# Fitting a helical minibinder to a Flavobacterium PAS domain protein

## The starting interface

The starting design was a 76-residue minibinder that laid its second and third helices against a helical stretch of a PAS domain-containing protein from Flavobacterium. All structures and binding outcomes described here were computed, and none was measured in an assay.

Target sequence: MLEFKHYDEGISTYLSQLDAKKMPLLTWDFYGDYLNQLGKTITDQHQLTLLALLNSWESTTAVKTQWDVDTVVVVTCPSLKIVFATQNMVRMNGYQPEEVIGHSPKLFQGKATCLKTAKEIGEAVRNQQPFEKKVINYSKDGSVYNCNIKGFPIFNQNGELVNFIAYERAA

Starting binder sequence: SLKFKFKYKNGDDENFGEFLEEIEEFVEEQYEKFGPEFADVIFNKLLILLKELKRRGKLPKDFDPEEYVEELRKEF

Predicted complex (target, then binder):
Amino acid sequence: MLEFKHYDEGISTYLSQLDAKKMPLLTWDFYGDYLNQLGKTITDQHQLTLLALLNSWESTTAVKTQWDVDTVVVVTCPSLKIVFATQNMVRMNGYQPEEVIGHSPKLFQGKATCLKTAKEIGEAVRNQQPFEKKVINYSKDGSVYNCNIKGFPIFNQNGELVNFIAYERAA
Amino acid sequence: SLKFKFKYKNGDDENFGEFLEEIEEFVEEQYEKFGPEFADVIFNKLLILLKELKRRGKLPKDFDPEEYVEELRKEF
Repeated sequence: MLEFKHYDEGISTYLSQLDAKKMPLLTWDFYGDYLNQLGKTITDQHQLTLLALLNSWESTTAVKTQWDVDTVVVVTCPSLKIVFATQNMVRMNGYQPEEVIGHSPKLFQGKATCLKTAKEIGEAVRNQQPFEKKVINYSKDGSVYNCNIKGFPIFNQNGELVNFIAYERAA
Repeated sequence: SLKFKFKYKNGDDENFGEFLEEIEEFVEEQYEKFGPEFADVIFNKLLILLKELKRRGKLPKDFDPEEYVEELRKEF
């Protein structure tokens, strides 16, 4: 079988006759990263579904909400400690999800973060209201980026607040 | 694959054809991991990805992500 390869008719079969590692690697180099990221988002949605069941979420809307490979999802408990983050977080801010579990989302803020915006988010959270804000956040290496954050309170079947969920995109 | 009606030839078509075969293997892997009750999530996220790749000009102009996913889903 010929490798992909060559983008033109008549490209030398010599290149296509290189070992099988070249053929899978060339295909993988072009499309393989997208499939890897897709698999991670499917796994993350499965884990979010399990979290929703564990906490008896009142609505399935958040579990059925589809997000793309560039959207990071973060869930906290009512005391604002992170209990879940999607695997693509490392691409956005350099943190692995396991590094942020148990921490406050304020972990991502710093000197450049607008205090007014941070206070507005805190107020919405205290009032158990949705919000959407653009926030300056800090990556693990100290660099800054603009982050668009949509946050929502989540209630259980008894109407009690059990989590907050945030959908985040770097701008 | 005998499961798909989207066949391609020549260099660029072969790479895209290989990608379609990898999608089939990927979907089989997801079914094994999560079971058929998770099929809607698997195919909806695949569709979102393919639409984005088409918007970015990474797929052939005559390729229809919705038609492809609908046909692929019939195989599972």

On binder helix 2, Phe19 rested against target Tyr31 and Leu35, while Phe26 covered target Leu35, Leu38, Gly39 and Ile42. Binder Gln30, Phe34, Phe38 and Ile42 also gathered around the target's Ile42. On helix 3, binder Lys45 hydrogen-bonded to target Gln45 and the backbone of Trp67, binder Ile48 met target Gln66, and binder Leu46, Leu49 and Leu53 lined the target's Leu38 and Tyr34.

Each trial made substitutions in the reference, meaning the best binder so far, and was compared with it. The starting design was the first reference.

## The contact helices and their rim

In trial 1, K45Y+I48Y greatly weakened predicted binding. The variant could not be placed reliably on the target. Two bulky rings may have fitted poorly where binder Lys45 and Ile48 had met the target's loop, although their separate effects were unknown.

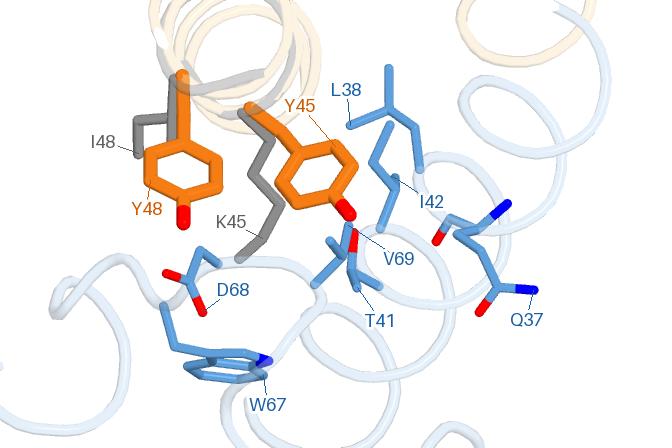
K45Y+I48Y is overlaid on the earlier pose near target Thr41, Ile42 and Trp67, with old side chains gray, new ones orange and target residues blue. Here and below, any dashes link polar atoms that lie close in one sampled model; a bond that most other predictions lack is treated as absent in the text.

The E14G+R56K variant of trial 2 was expected to keep about the same affinity, and the reference stood. Binder position 14 had no lasting target contact before or after. At binder position 56, lysine preserved arginine's positive charge and its salt bridge to target Asp70. A shift in pose brought binder Ile48 against target Asp68, but also put binder Glu52 near that like charge, perhaps cancelling any benefit.

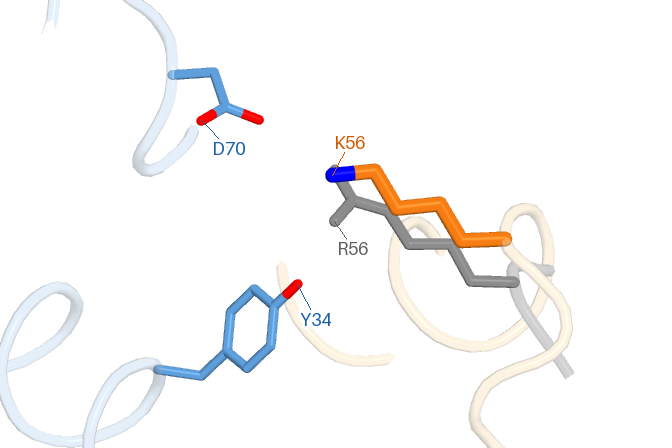
R56K is shown with target Tyr34 and Asp70.

Modelled engagement of the target waned sharply with E14D+F26V in trial 3. Binder position 14 again stayed out of contact, making F26V the likelier cause. Where phenylalanine had spanned target Leu35 to Ile42, the short valine reached only Leu38. The pose shifted and binder Glu22 and Ile23 met target Leu35, apparently without making up for the ring.

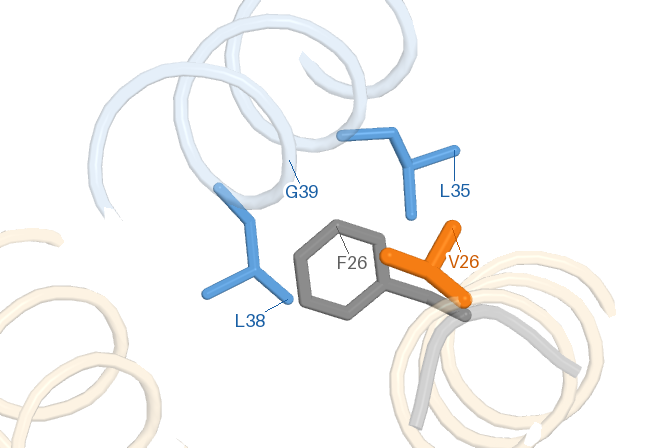
F26V is shown with target Leu35, Leu38 and Gly39, with the old binder overlaid on the new pose.

When L46N+L59D was assessed in trial 4, the binder fell far below the reference in predicted binding. No dependable pose emerged. Binder Leu46 had lain against target Leu38, whereas binder Leu59 only grazed target Tyr31. Burying a polar amide against leucine was probably costly, though the aspartate might also have disturbed the binder's fold.

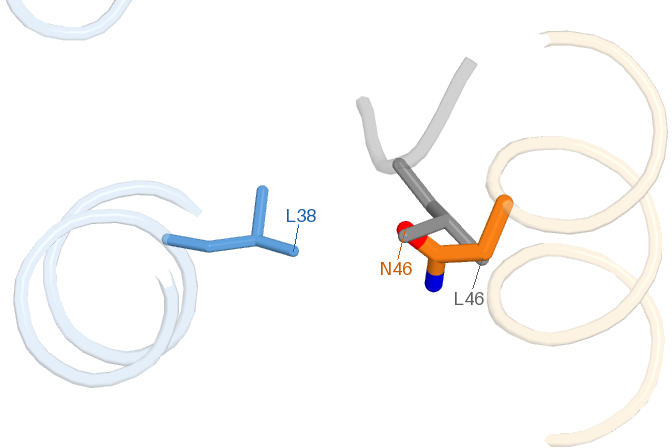
L46N is overlaid on the earlier pose beside target Leu38.

## The centre of the binding face

In trial 5, I42W+K45M severely weakened computed binding, and the binder's position became uncertain. Methionine could not donate the hydrogen bonds of binder Lys45, and tryptophan may have been too large for the spot where the two chains' Ile42 residues met.

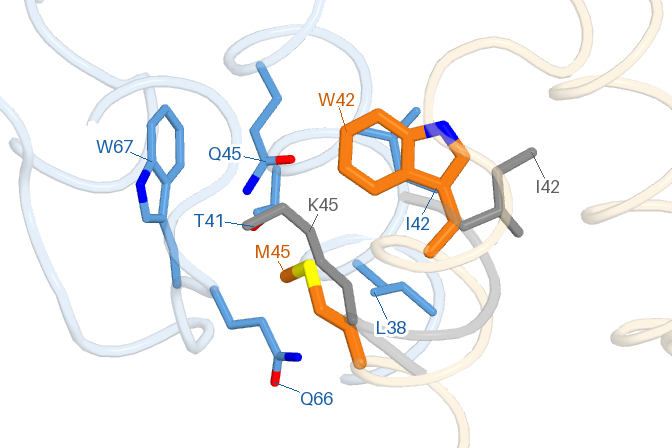
I42W+K45M is shown with target Thr41, Ile42, Gln45 and Trp67.

The F26L+I48G variant of trial 6 was predicted to lose much of its affinity, and it had no well-defined pose. Leucine offered less surface than binder Phe26 to the target patch around Gly39. Glycine removed the side chain that had touched target Gln66, and its flexibility could also have loosened helix 3.

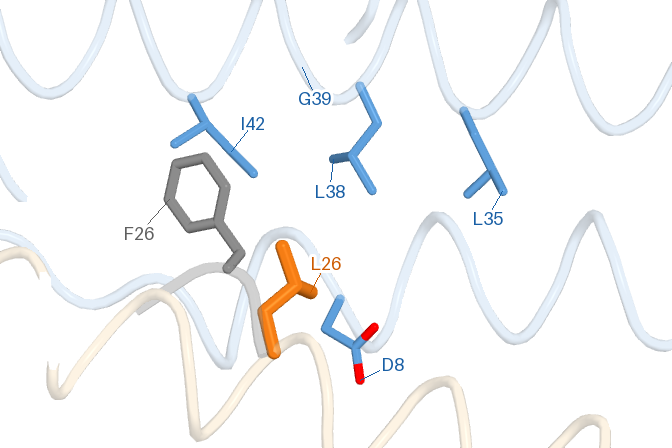
F26L is shown with target Leu35, Leu38, Gly39 and Ile42.

Predicted engagement dropped steeply with N15P+K45R in trial 7. Binder Asn15 had only brushed target Thr27 and Tyr31, and arginine retained the charge of binder Lys45. With no trustworthy new pose, the contacts did not explain the loss, though proline may have distorted helix 2.

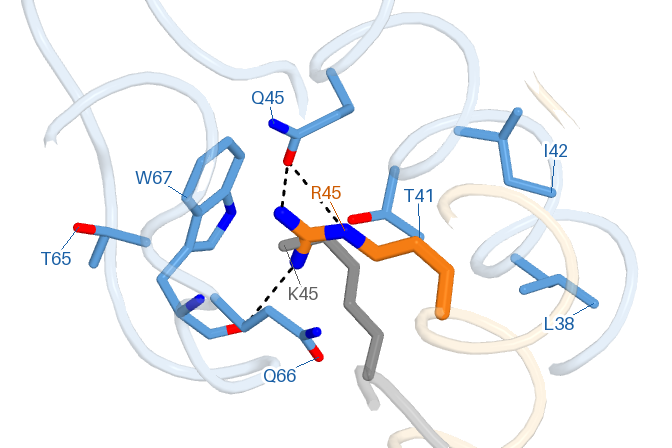
K45R is shown with target Thr41, Gln45, Gln66 and Trp67.

Trial 8 assessed I23D+K45Q, and the modelled binder greatly underperformed the reference. Its placement was unresolved. Binder Ile23 had made only glancing contact with target Leu35, but a carboxylate beside that nonpolar surface could have been unfavourable. The shorter, neutral glutamine may also have missed the hydrogen-bond partners of binder Lys45.

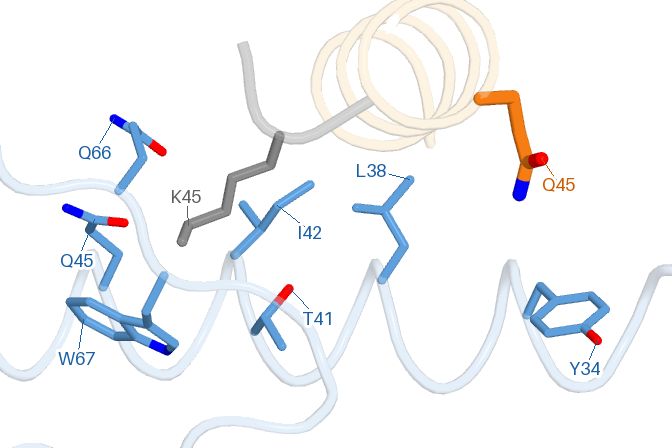
K45Q is overlaid on the earlier pose near target Thr41, Gln45 and Trp67.

In trial 9, K45L+L46A made predicted binding far weaker, with no convincing pose. Leucine gave up the hydrogen bonds of binder Lys45, while alanine removed most of the side chain that had covered target Leu38. This trial alone could not apportion the loss.

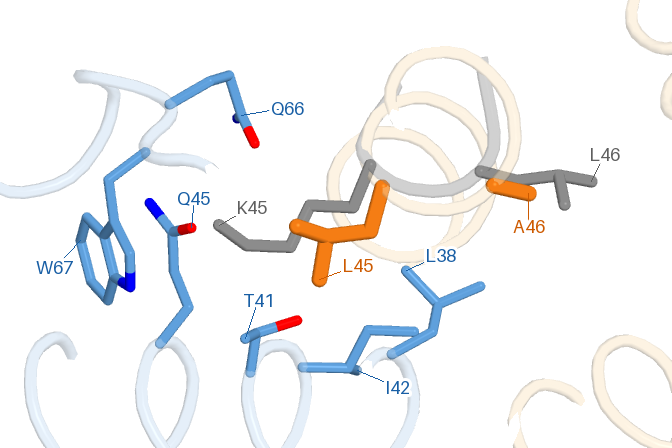
K45L+L46A is overlaid on the earlier pose near target Leu38, Ile42 and Gln45.

## Helix 3 opposite target Tyr34

The I48Y+L53N variant of trial 10 was expected to suffer a large loss of affinity. It lacked a reliable pose. Asparagine replaced the nonpolar binder Leu53 against target Tyr34, and tyrosine added bulk beside target Gln66. Both variants containing I48Y had fared badly, but neither isolated it.

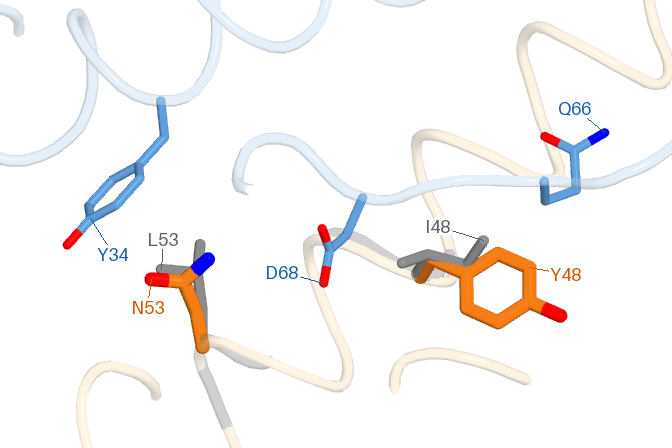
I48Y+L53N is overlaid on the earlier pose near target Tyr34, Gln66 and Asp68.

Computed engagement waned greatly with E14R+L49R in trial 11, and no clear arrangement of the complex emerged. Binder Glu14 had been out of contact, whereas Leu49 had nestled against target Tyr34 and Leu38. A charge forced into that hydrophobic site was the more plausible cause.

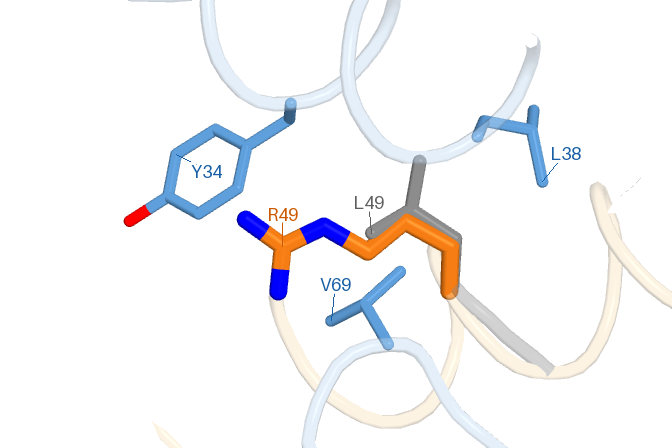
L49R is overlaid on the earlier pose near target Tyr34, Leu38 and Val69.

When L49M+L53M was assessed in trial 12, the binder outperformed the reference in predicted binding. Binder Met49 kept the contacts with target Tyr34 and Leu38, and Met53 reached target Tyr31 as well as Tyr34. The pose shifted, and binder Lys45 gained a hydrogen bond to target Thr41. Methionine is nonpolar like leucine but longer and more flexible, which may have helped it follow the aromatic rings. The two substitutions were carried forward together in the new reference.

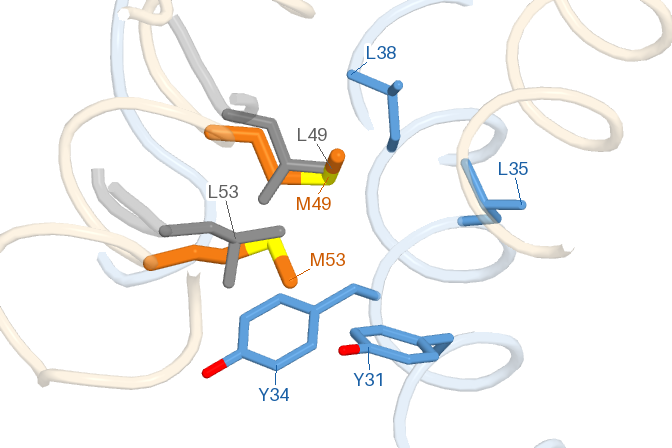
L49M+L53M is shown with target Tyr31, Tyr34, Leu35 and Leu38.

## Target Ile42 and the neighbouring loop

In trial 13, F26K+V41N greatly weakened modelled binding and left the pose in doubt. Lysine put a charge where binder Phe26 had covered hydrophobic surface, a probable penalty. Asparagine also replaced binder Val41 against target Gln45 and may have contributed.

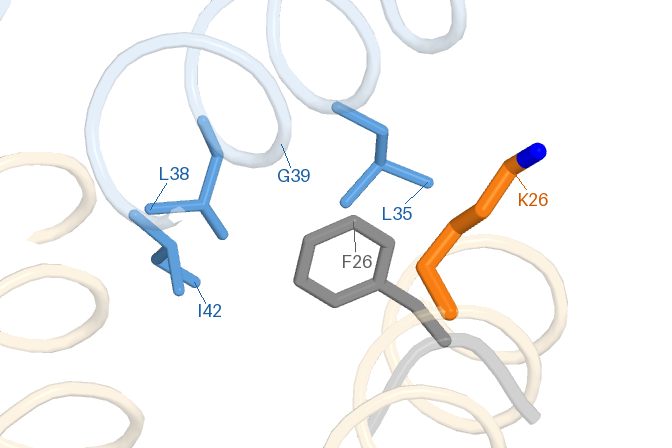
F26K is overlaid on the earlier pose near target Leu35, Leu38, Gly39 and Ile42.

The K45L+I48Q variant of trial 14 was predicted to gain affinity, and it became the reference. Binder Leu45 lost lysine's hydrogen bonds but lay against target Thr41, Ile42 and the loop residues Thr65, Gln66 and Trp67. Where binder Ile48 had simply touched target Gln66 and Asp68, Gln48 hydrogen-bonded to the backbone of target Thr65 and Trp67. In the shifted pose, binder Asn44 met target Thr65 and binder Met49 met target Trp67.

The two positions seemed to have traded roles, with 45 supplying nonpolar surface and 48 holding the loop backbone. Since K45L had also appeared in trial 9, that earlier loss probably reflected L46A or the lack of supporting residues such as binder Gln48.

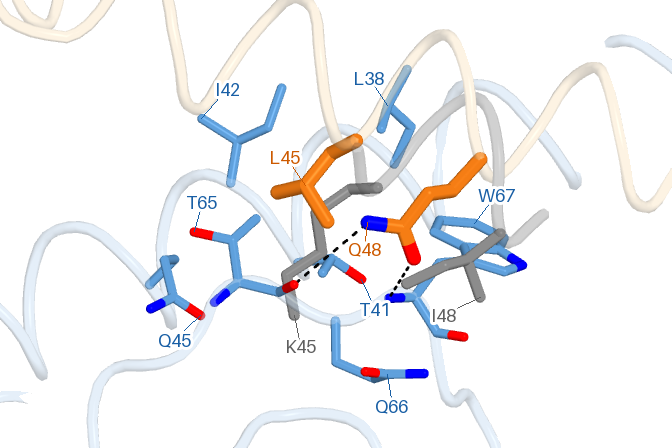
K45L+I48Q is shown with target Thr41, Ile42, Thr65, Gln66 and Trp67.

Predicted engagement fell sharply with I42Y+M49L in trial 15. Both new side chains kept their predecessors' partners, but the pose shifted. Binder Asn44 left target Thr65, binder Leu45 left target Gln66, and binder Gln48 lost its hydrogen bond to target Thr65. The larger tyrosine may have levered helix 3 off the loop, although the return to leucine could have shared the cost.

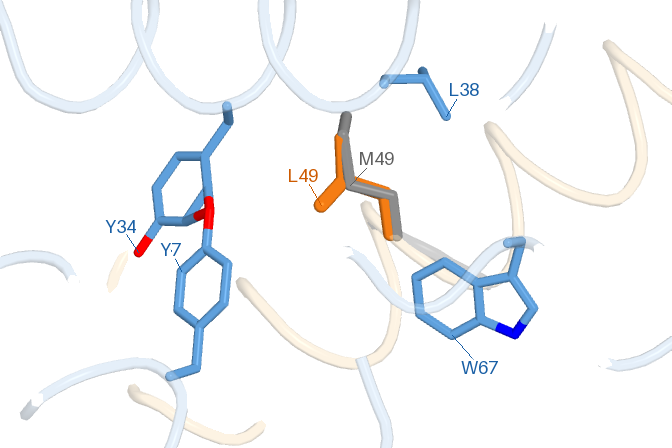
M49L is shown with target Tyr34, Leu38 and Trp67, with the old binder overlaid on the new pose.

## The binder's aromatic and loop-facing sides

Trial 16 assessed F26L+F38Y, and the computed binder performed far below the reference. It adopted a different pose, in which binder Leu26 met target Tyr14, Tyr34 and Leu35 and no longer covered Leu38, Gly39 or Ile42. Binder Tyr38 hydrogen-bonded to target His46, which phenylalanine had simply rested against. The new bond evidently did not rescue the design, and the loss of the ring at binder position 26 was again a likely factor.

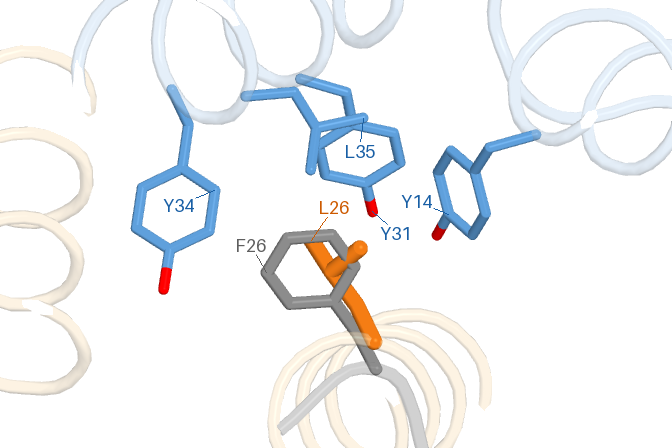
F26L is shown with target Tyr14, Tyr34 and Leu35, with the old binder overlaid on the new pose.

In trial 17, F16Y+E22N left predicted binding about as it was, and neither substitution was kept. The pose shifted, and binder Tyr16 only skimmed target Tyr31, against which Phe16 had packed. Binder position 22 remained at the fringe of target Leu35. These peripheral sites appeared to tolerate modest changes.

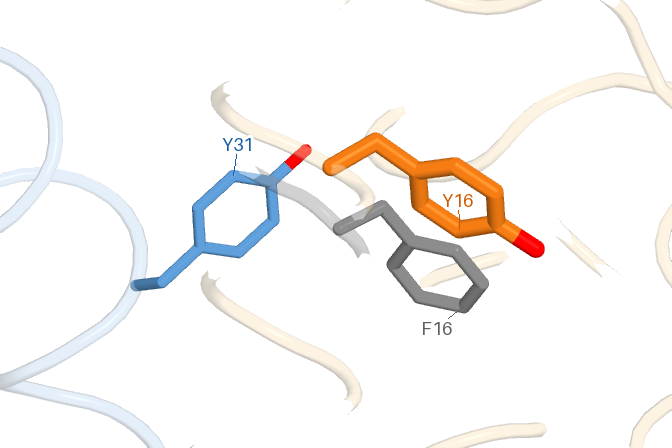
F16Y is shown beside target Tyr31.

The L45R+Q48L variant of trial 18 was expected to lose affinity, and the reference was retained. Binder Arg45 hydrogen-bonded to target Gln45 and the Trp67 backbone, much as the original lysine had. Binder Leu48, however, merely touched target Gln66 and could not make glutamine's bonds to the loop. Binder Met49 exchanged target Trp67 for Leu35, and binder Asn44 lost target Thr65. A looser hold on the loop was the probable explanation.

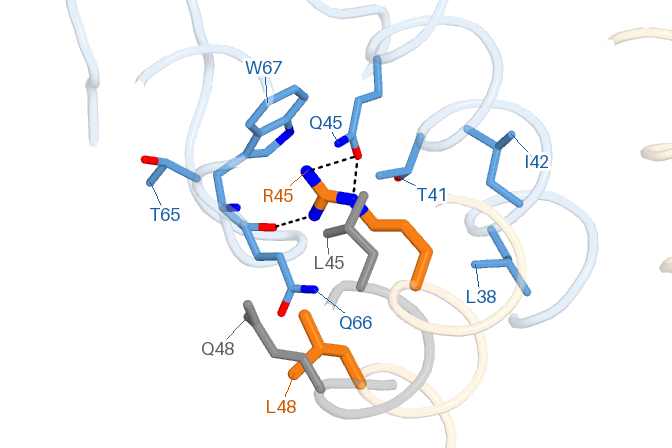
L45R+Q48L is shown with target Gln45, Thr65, Gln66 and Trp67.

## The whole interface

The best design was that of trial 14, carrying K45L+I48Q+L49M+L53M. Its predicted binding was far better than that of the starting design, and its interface was modelled with confidence.

Final binder sequence: SLKFKFKYKNGDDENFGEFLEEIEEFVEEQYEKFGPEFADVIFNLLLQMLKEMKRRGKLPKDFDPEEYVEELRKEF

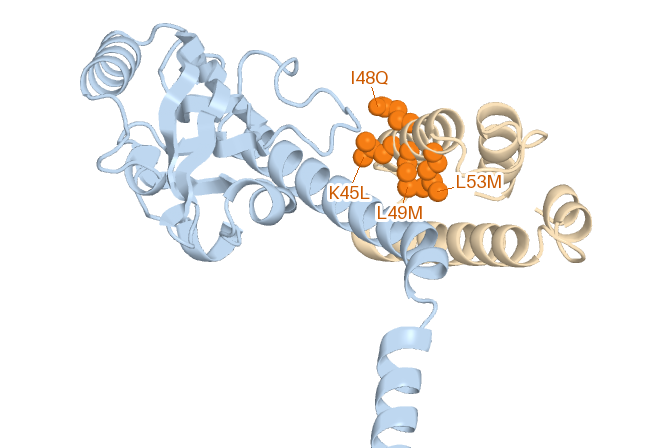
The final complex is shown with the target pale blue, the binder pale orange and the side chains that differ from the start as orange spheres.

The predictions favoured a continuous hydrophobic surface along the target from Tyr31 to Ile42. Phenylalanine at binder position 26 appeared central, since every variant replacing it fared far worse, although each carried a second substitution. The favoured core also held isoleucine at binder position 42 and leucine at 46, with methionines paired at 49 and 53 beside the target's tyrosines. Binder Phe19 and Phe34 contributed contacts but were never varied.

At the target's Thr65 to Trp67 loop, the predictions favoured leucine at binder position 45 together with glutamine at 48, one for packing and the other for hydrogen bonds to the backbone. They disfavoured variants with large rings at binder positions 42 or 48, small side chains at 26, 46 or 48, or polar and charged groups at 26, 46, 49 or 53. The rim, including binder positions 16, 22 and 56, appeared to allow more freedom.